Refining a minibinder against a glutaredoxin

The target is a glutaredoxin from Thermodesulfobacteriota, or possibly one domain of that protein. Its binding site combines an exposed strand edge with a largely hydrophobic surface formed by that strand, a helix and nearby loops.

Target sequence: MLNRHTLPPERVADARKESLAGEEAWKLLAGAREILVAKGKTYQVFDPRTDSKEAILAQALGRTGNLRAPTLRIGDRLLVGFSDSLYSQLVE

Starting binder, 91 residues: GPRYRFRFRQSRDAATGRPLLALEARIDGRWVPVFDARFAADPEIEAARARFRRRLDAGENRSLALYHRMYEYMRRIFERYPEAELVASGQ

Modelled complex:
Amino acid sequence: MLNRHTLPPERVADARKESLAGEEAWKLLAGAREILVAKGKTYQVFDPRTDSKEAILAQALGRTGNLRAPTLRIGDRLLVGFSDSLYSQLVE
Amino acid sequence: GPRYRFRFRQSRDAATGRPLLALEARIDGRWVPVFDARFAADPEIEAARARFRRRLDAGENRSLALYHRMYEYMRRIFERYPEAELVASGQ
Repeated sequence: MLNRHTLPPERVADARKESLAGEEAWKLLAGAREILVAKGKTYQVFDPRTDSKEAILAQALGRTGNLRAPTLRIGDRLLVGFSDSLYSQLVE
Repeated sequence: GPRYRFRFRQSRDAATGRPLLALEARIDGRWVPVFDARFAADPEIEAARARFRRRLDAGENRSLALYHRMYEYMRRIFERYPEAELVASGQ
């Protein structure tokens, strides 16, 4: 019998939410110490304790009002969206 | 070319307990992990993966190329930061 080396989709023990919107998205963002949001080929950094909710949501939500994907949490930081510069600065 | 629905999935390997990342595509009513180096012995899944690999190599789908690049970066993130969590994977 061959050893299986892949995860079948139906065996995933923890499925992340496909999307977050509105106040649910804000609740997540407001709990972070730092929010890094992809913007074009670069990114912006926000602090939810000092930057306005409106400024953060304007960048962190997509056209549908959902939190942009992918969103990763690394400790108390959130990485919203994708850009090469955002991800490369974390893995060098 | 055809448009595919994609999703990222974070899971845990039942045998080792290690966190795993997959990029899945919706193919014939199933979610198929198209950029996971590990594989099952399911021929239909392997055929779907080969098809997606050929399309990536041919440059036939710009969205696929983007999702592949995202997958490779995120895999490196999870290797470097074992505490990392995927908290939003939808559009």

All structures and binding effects described here are model predictions, and experiments might show something different.

In the starting design, the binder's second helix lays L66, M70, Y73, M74 and I77 across target P70, L72, F82, Y87, L90 and V91. Its fourth strand pairs with the backbone of target T71 and R73. Salt bridges join binder R69 to target D84 and binder E85 to target R73. Below, residues belong to the binder unless marked as the target's. Each candidate is made from, and compared with, the current lead, initially this design.

For S11L+R38S+F39S, the predicted binding verdict is neutral. L11 in the first strand rests against target R11, and loop residue S38 hydrogen bonds to the same arginine, while position 39 stays unengaged. Elsewhere, S89 loses its backbone pairing with target K17. Gains and losses may cancel, and the starting design stays.

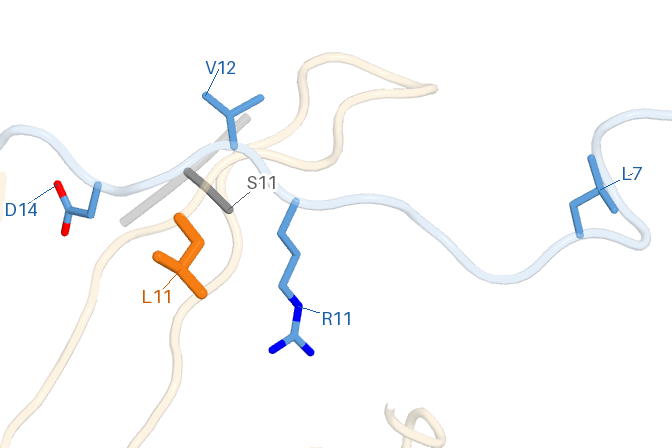
S11L is shown with the old side chain in gray, the new one in orange, and target L7, R11, V12 and D14 in blue. Here and below, any dashes link polar atoms that lie close in one sampled model; the text counts only contacts that most of the models share.

Adding F39E+F52L+S89A should make binding tighter. E39 now grazes target T6 and L7, while position 52 in the first helix has no lasting target contact. In the loop after the fourth strand, A89 gives up serine's hydrogen bonding to target K17 and only brushes target E18 and A69. These contacts do not explain the gain. All three substitutions enter the current lead.

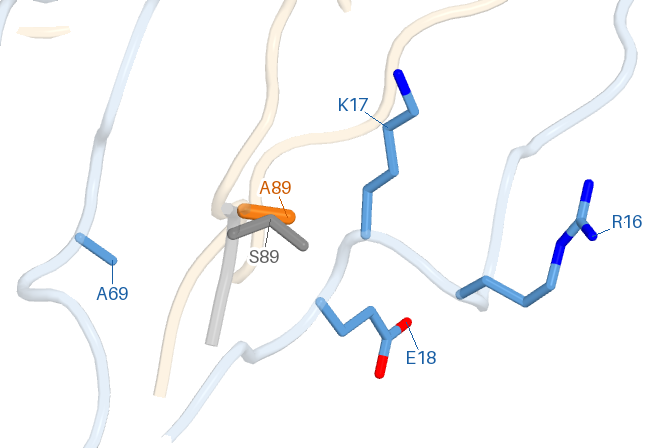
S89A is shown with target R16, K17, E18 and A69.

Once R38L+A40V+A89D is made, the modelled interaction is essentially preserved. Position 38 trades target L7 for P8, position 40 loses a faint contact with target L7, and D89 skims target K17 and A69. These loop contacts seem peripheral, and the substitutions are dropped.

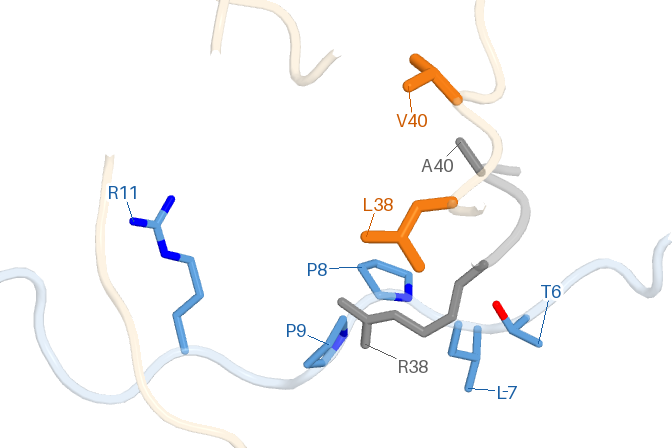
R38L+A40V is shown with target T6, L7, P8, P9 and R11.

Should A41T+R76Y+E85W be made, recognition is expected to deteriorate. W85 keeps the backbone pairing with target R73, but uncharged tryptophan cannot keep the salt bridge. Y76 still meets target V91, and loop residue T41 loses a light touch on target T6. The binder shifts, and Y81 loses its hydrogen bond to target L90. The missing charge pair is a plausible cause, though it is not isolated.

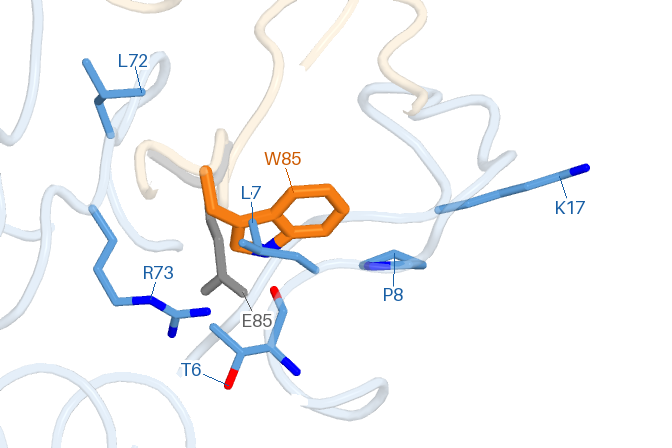
E85W is shown with target residues including K17, L72 and R73.

With R76K, predicted affinity holds steady. Lysine lies against target V91 as arginine does, probably because both offer a long aliphatic stem. The current lead keeps arginine.

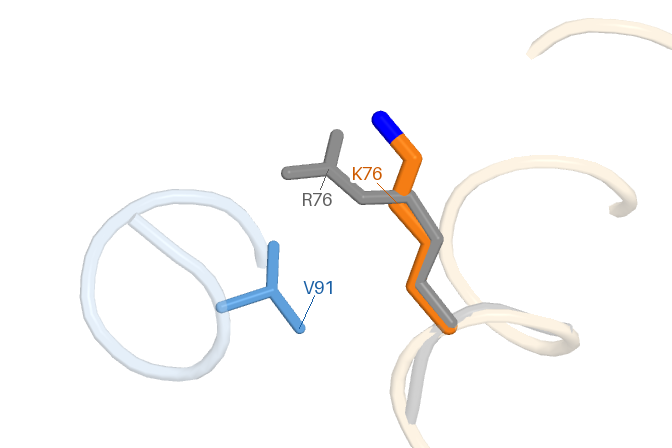
R76K is shown with target V91.

The candidate Y71F is computed to bind about as strongly as the current lead. Although position 71 lies in the second helix, neither ring steadily engages the target, so the hydroxyl appears to matter little. Tyrosine stays.

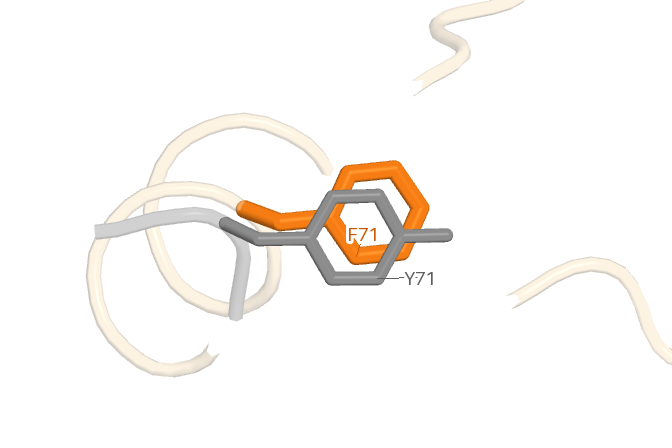
Y71F is shown with no target residue near enough to draw.

For A89S, the computed verdict on binding is favorable. The restored serine only brushes target E18 and A69, just as alanine does, so the contacts offer no explanation. The result suggests that the earlier gain comes from F39E, F52L or both, and shows how an unhelpful substitution can travel with helpful ones. S89 is carried forward.

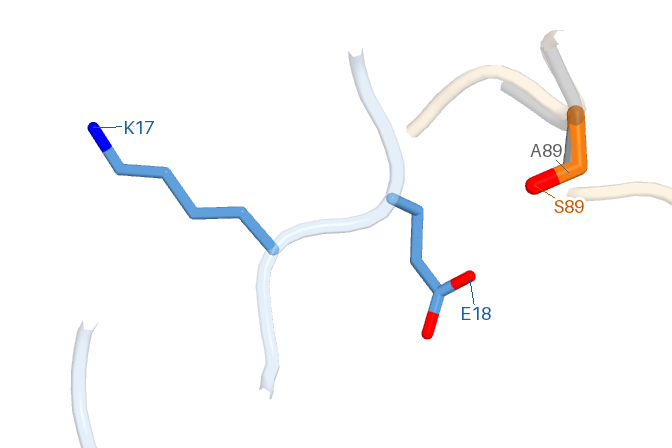
A89S is shown with target K17 and E18.

Adding R9N+I77M+A84D should make binding far weaker. N9 in the first strand grazes target P9 and R11. M77 keeps isoleucine's hydrophobic partners and adds target I74, while the binder's new D84 presses on target R73 and I74 and hydrogen bonds to the backbone of target G75. Yet the binder moves, losing the packing of Y81 on target L90 and of A88 on target T71. New local contacts may come at the expense of overall fit.

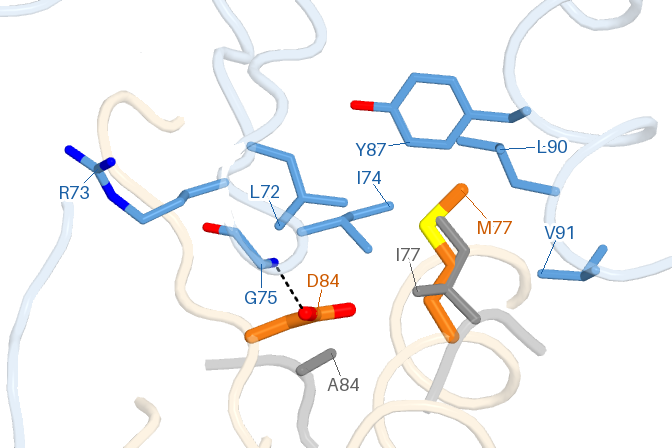
I77M+A84D is shown with target L72, R73, I74, G75 and Y87, the old binder overlaid on the new pose.

Once R9N alone is made, the predicted interaction is undermined. Arginine has no steady target contact here, and asparagine merely skims target V12 and A13. Salt bridges form elsewhere, but M74 leaves target L72 and A88 loses its packing against target T71, suggesting an indirect effect. The penalty is smaller than in the preceding candidate, so I77M, A84D or both probably add harm there.

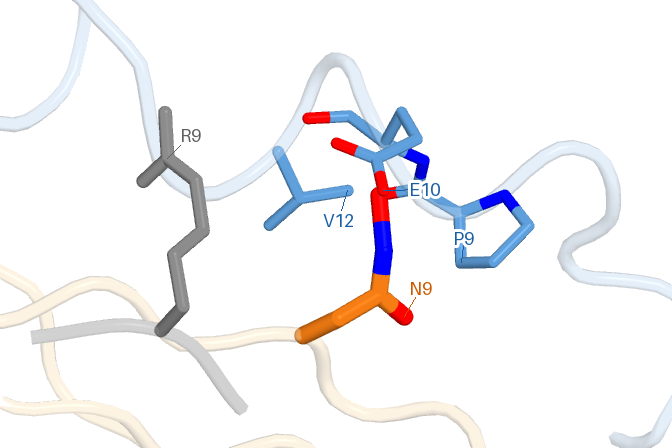
R9N is shown with target P9, E10 and V12, the old binder overlaid on the new pose.

Should Y73F be made, recognition is predicted to deteriorate. Phenylalanine retains target F82, Y87 and S88 but loses target V91, and the binder settles differently. Only a hydroxyl has been removed, so that group may help seat the ring against the target helix.

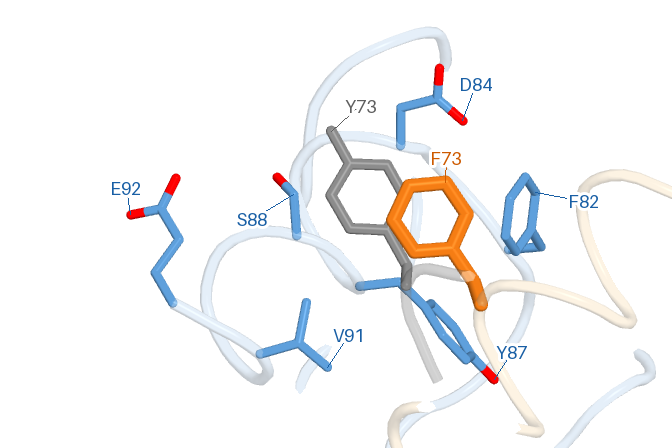
Y73F is shown with target F82, D84, Y87, S88, V91 and E92.

When the binder is modified through P19A+I27L+H68K, its computed affinity falls. Positions 19 and 27 in the second strand and 68 in the second helix make no lasting target contact before or after. The contacts leave the loss unexplained, though an effect on the binder's own fold is possible.

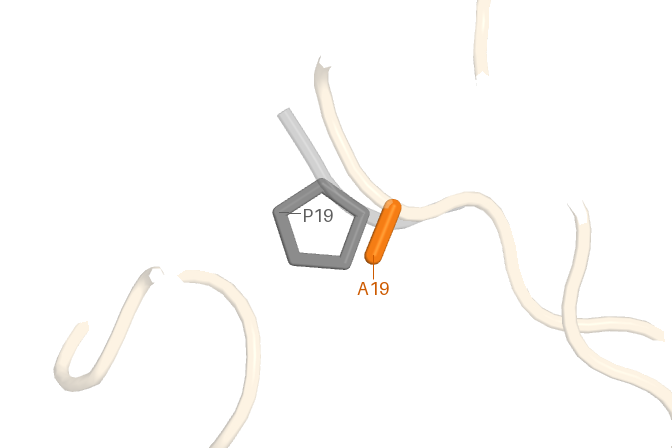
P19A is shown with no target residue in drawing range.

The candidate R55A+N61D+H68K is predicted to bind about as well as the current lead, and is not adopted. Position 55 in the first helix, 61 in a loop and 68 all remain unengaged, although other residues gain contacts with target H5 and L7. Since H68K is tolerated here, P19A or I27L is the likelier source of the previous loss.

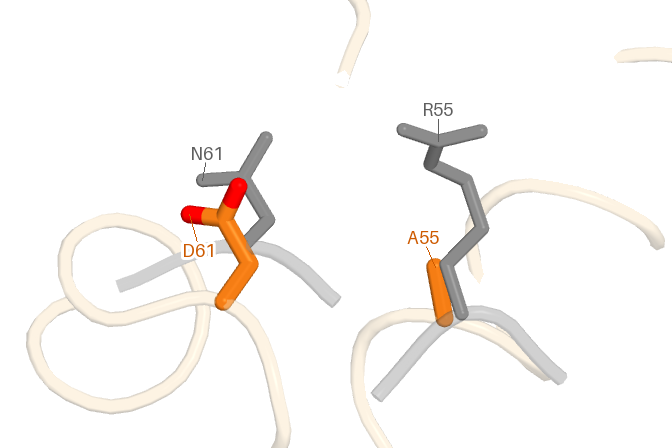
R55A+N61D is shown with the old binder overlaid on the new pose and no target residue nearby.

For F8L, the predicted binding verdict is unfavorable. Neither side chain at this first-strand position holds steadily to the target, but A88 loses its packing against target T71. The larger aromatic ring may support the interface indirectly.

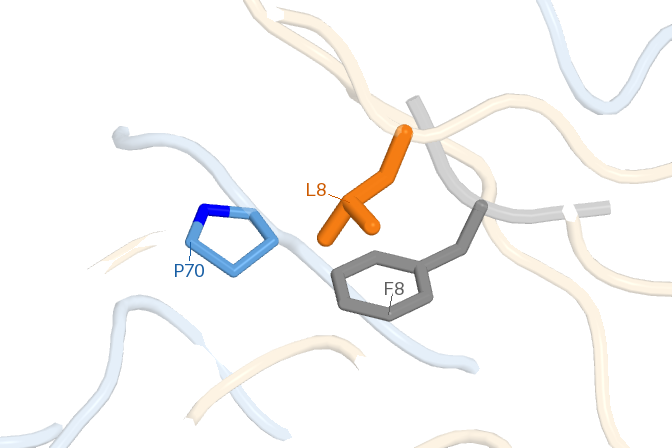
F8L is shown with target P70.

Adding Y73T+R76N+I77Y is expected to weaken binding. The small T73 no longer reaches target S88 or V91. N76 loses target V91 and the salt bridge that arginine makes with target E92 in the current lead. The bulky Y77 finds target I74, L79 and the Q89 backbone but abandons target L72, L90 and V91. The binder shifts and L66 leaves target F82, suggesting that the reshaped helix fits less well.

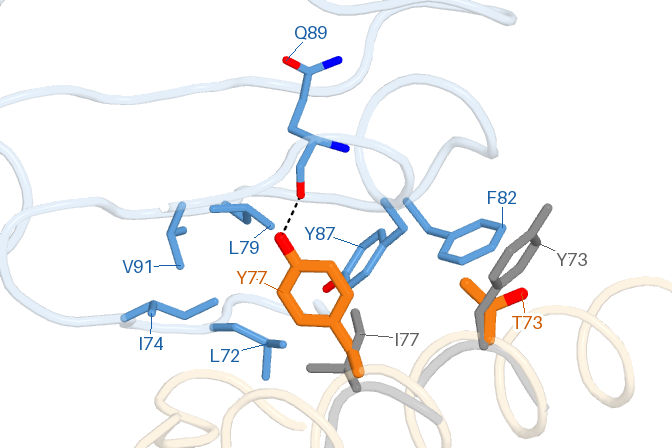
Y73T+I77Y is shown with target L72, I74, F82, Y87 and V91, the old binder overlaid on the new pose.

Once V87K is made, the modelled interaction is undermined. Lysine keeps valine's contacts with target L28, T71 and R73, including the strand pairing, but brings a positive charge close to target R73. Repulsion is a likely reason that the binder shifts and fares worse.

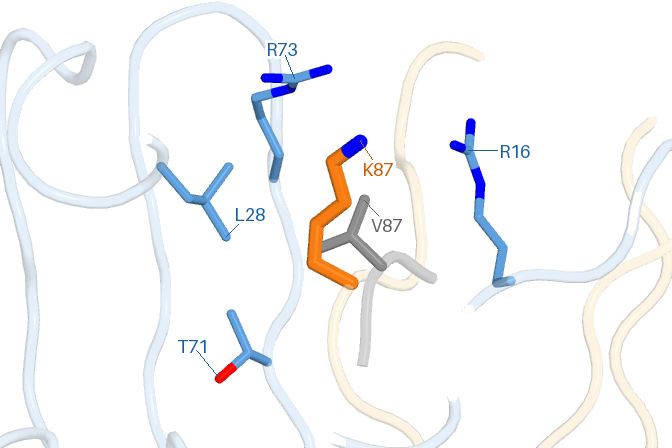
V87K is shown with target R16, L28, T71 and R73, the old binder overlaid on the new pose.

Should Y73F+I77P+L86I be made, predicted recognition deteriorates sharply. F73 loses target S88 and V91, P77 loses target L72 and V91, and I86 retains only a light touch on target L72, which M74 also leaves. Proline lacks the amide hydrogen needed for helical bonding, so it may distort the helix as well as thin the packing, compounding the cost of Y73F.

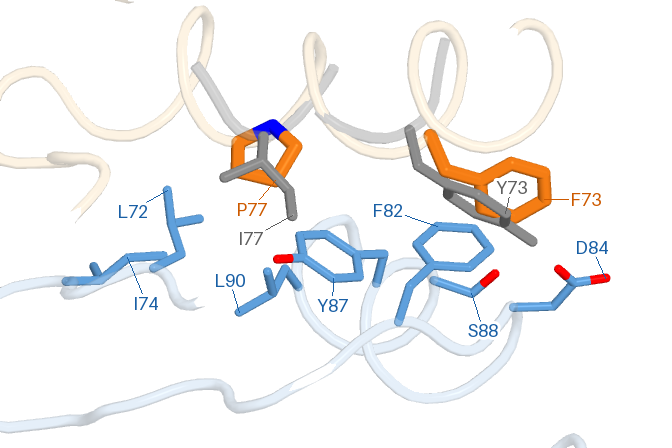
Y73F+I77P is shown with target L72, F82, Y87 and L90, the old binder overlaid on the new pose.

With M70F+R76H+V87L, computed affinity falls. F70 adds target Y87 to methionine's partners, but H76 loses the salt bridge to target E92, and L87 stops packing against target T71 while keeping the backbone bond. The binder moves, drawing F78 and L86 away from target L72. No single substitution can be blamed.

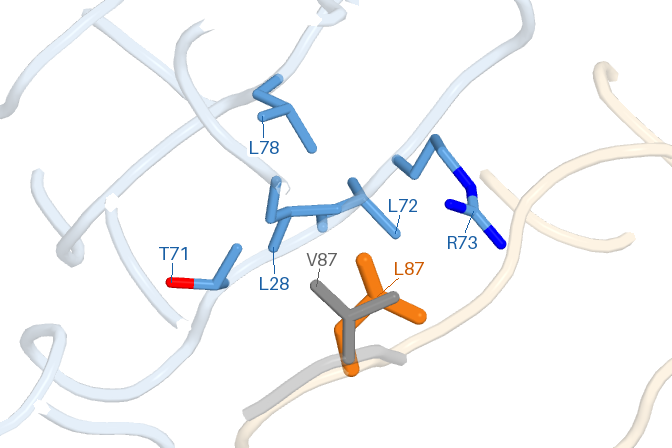
V87L is shown with target L28, T71, L72, R73 and L78.

The candidate Q10L+L52F+M70A is predicted to bind more strongly than the current lead, and replaces it. Neither L10 in the first strand nor the restored F52 steadily contacts the target. A70 keeps target F82 but releases target P70, against which F8 now rests, while M74 and L86 lose target L72. The smaller alanine may make room for the F8 ring, although its contribution cannot be separated from the others.

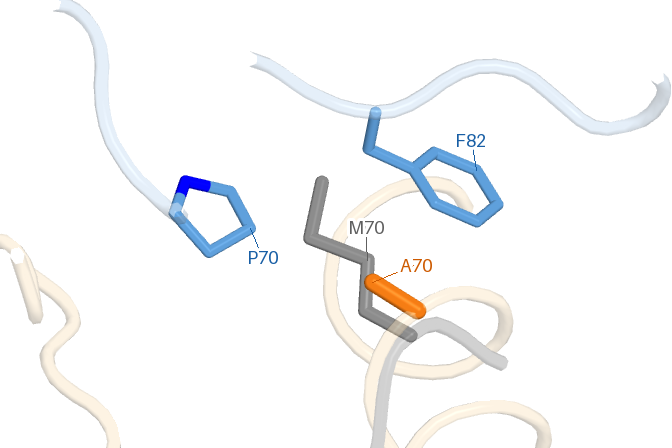
M70A is shown with target P70 and F82.

For V87I, the modelled binding verdict is neutral. Isoleucine, branched like valine, preserves both packing and backbone pairing with target T71 and also reaches target R73. The extra contact brings no evident benefit, and valine stays.

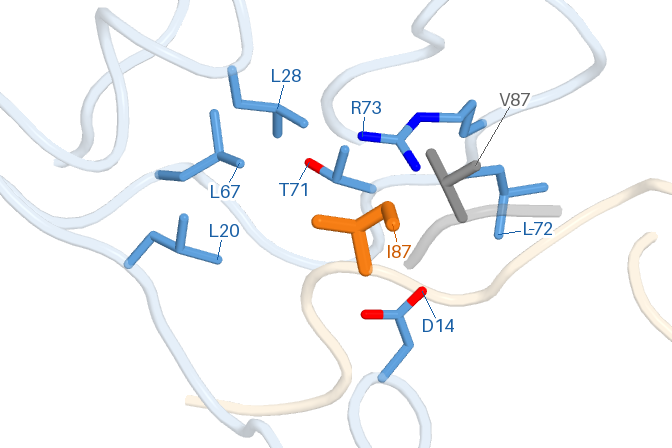
V87I is shown with target residues including L28, L67, T71 and R73.

The best design overall is the one produced by Q10L+L52F+M70A. Because positions 52 and 89 have reverted, it differs from the start only by Q10L+F39E+M70A. It is predicted to bind far better than the starting design, and its interface is modelled with confidence.

Final sequence: GPRYRFRFRLSRDAATGRPLLALEARIDGRWVPVFDAREAADPEIEAARARFRRRLDAGENRSLALYHRAYEYMRRIFERYPEAELVASGQ

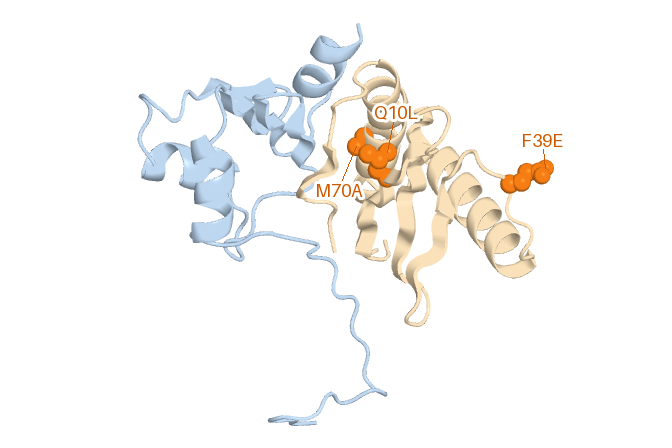
The final complex is shown with the target in pale blue, the binder in pale orange and the side chains that differ from the start as orange spheres.

The predictions favor a binder that covers this target's hydrophobic surface with a helix and pairs a strand with its exposed edge. On the helix, they favor tyrosine at 73, against target F82, Y87 and V91, and isoleucine at 77, against target L72, Y87 and L90. L66, M74, F78 and the following loop's Y81 extend this packing, and a small residue at 70 is compatible with an aromatic F8 on target P70. Position 76 accepts a long, positive side chain. On the strand, E85, V87 and A88 supply the backbone pairing, with valine or isoleucine suiting position 87.

Around that core, the best model matches charges: R69 with target D84, R76 with target E92, E85 with target R73, and R7 and R9 with target E18. The predictions argue against lysine at 87, phenylalanine at 73, leucine at 8 and asparagine at 9. Less directly, since the evidence comes from combined substitutions, they also disfavor removing the acid at 85 or placing methionine, tyrosine or proline at 77.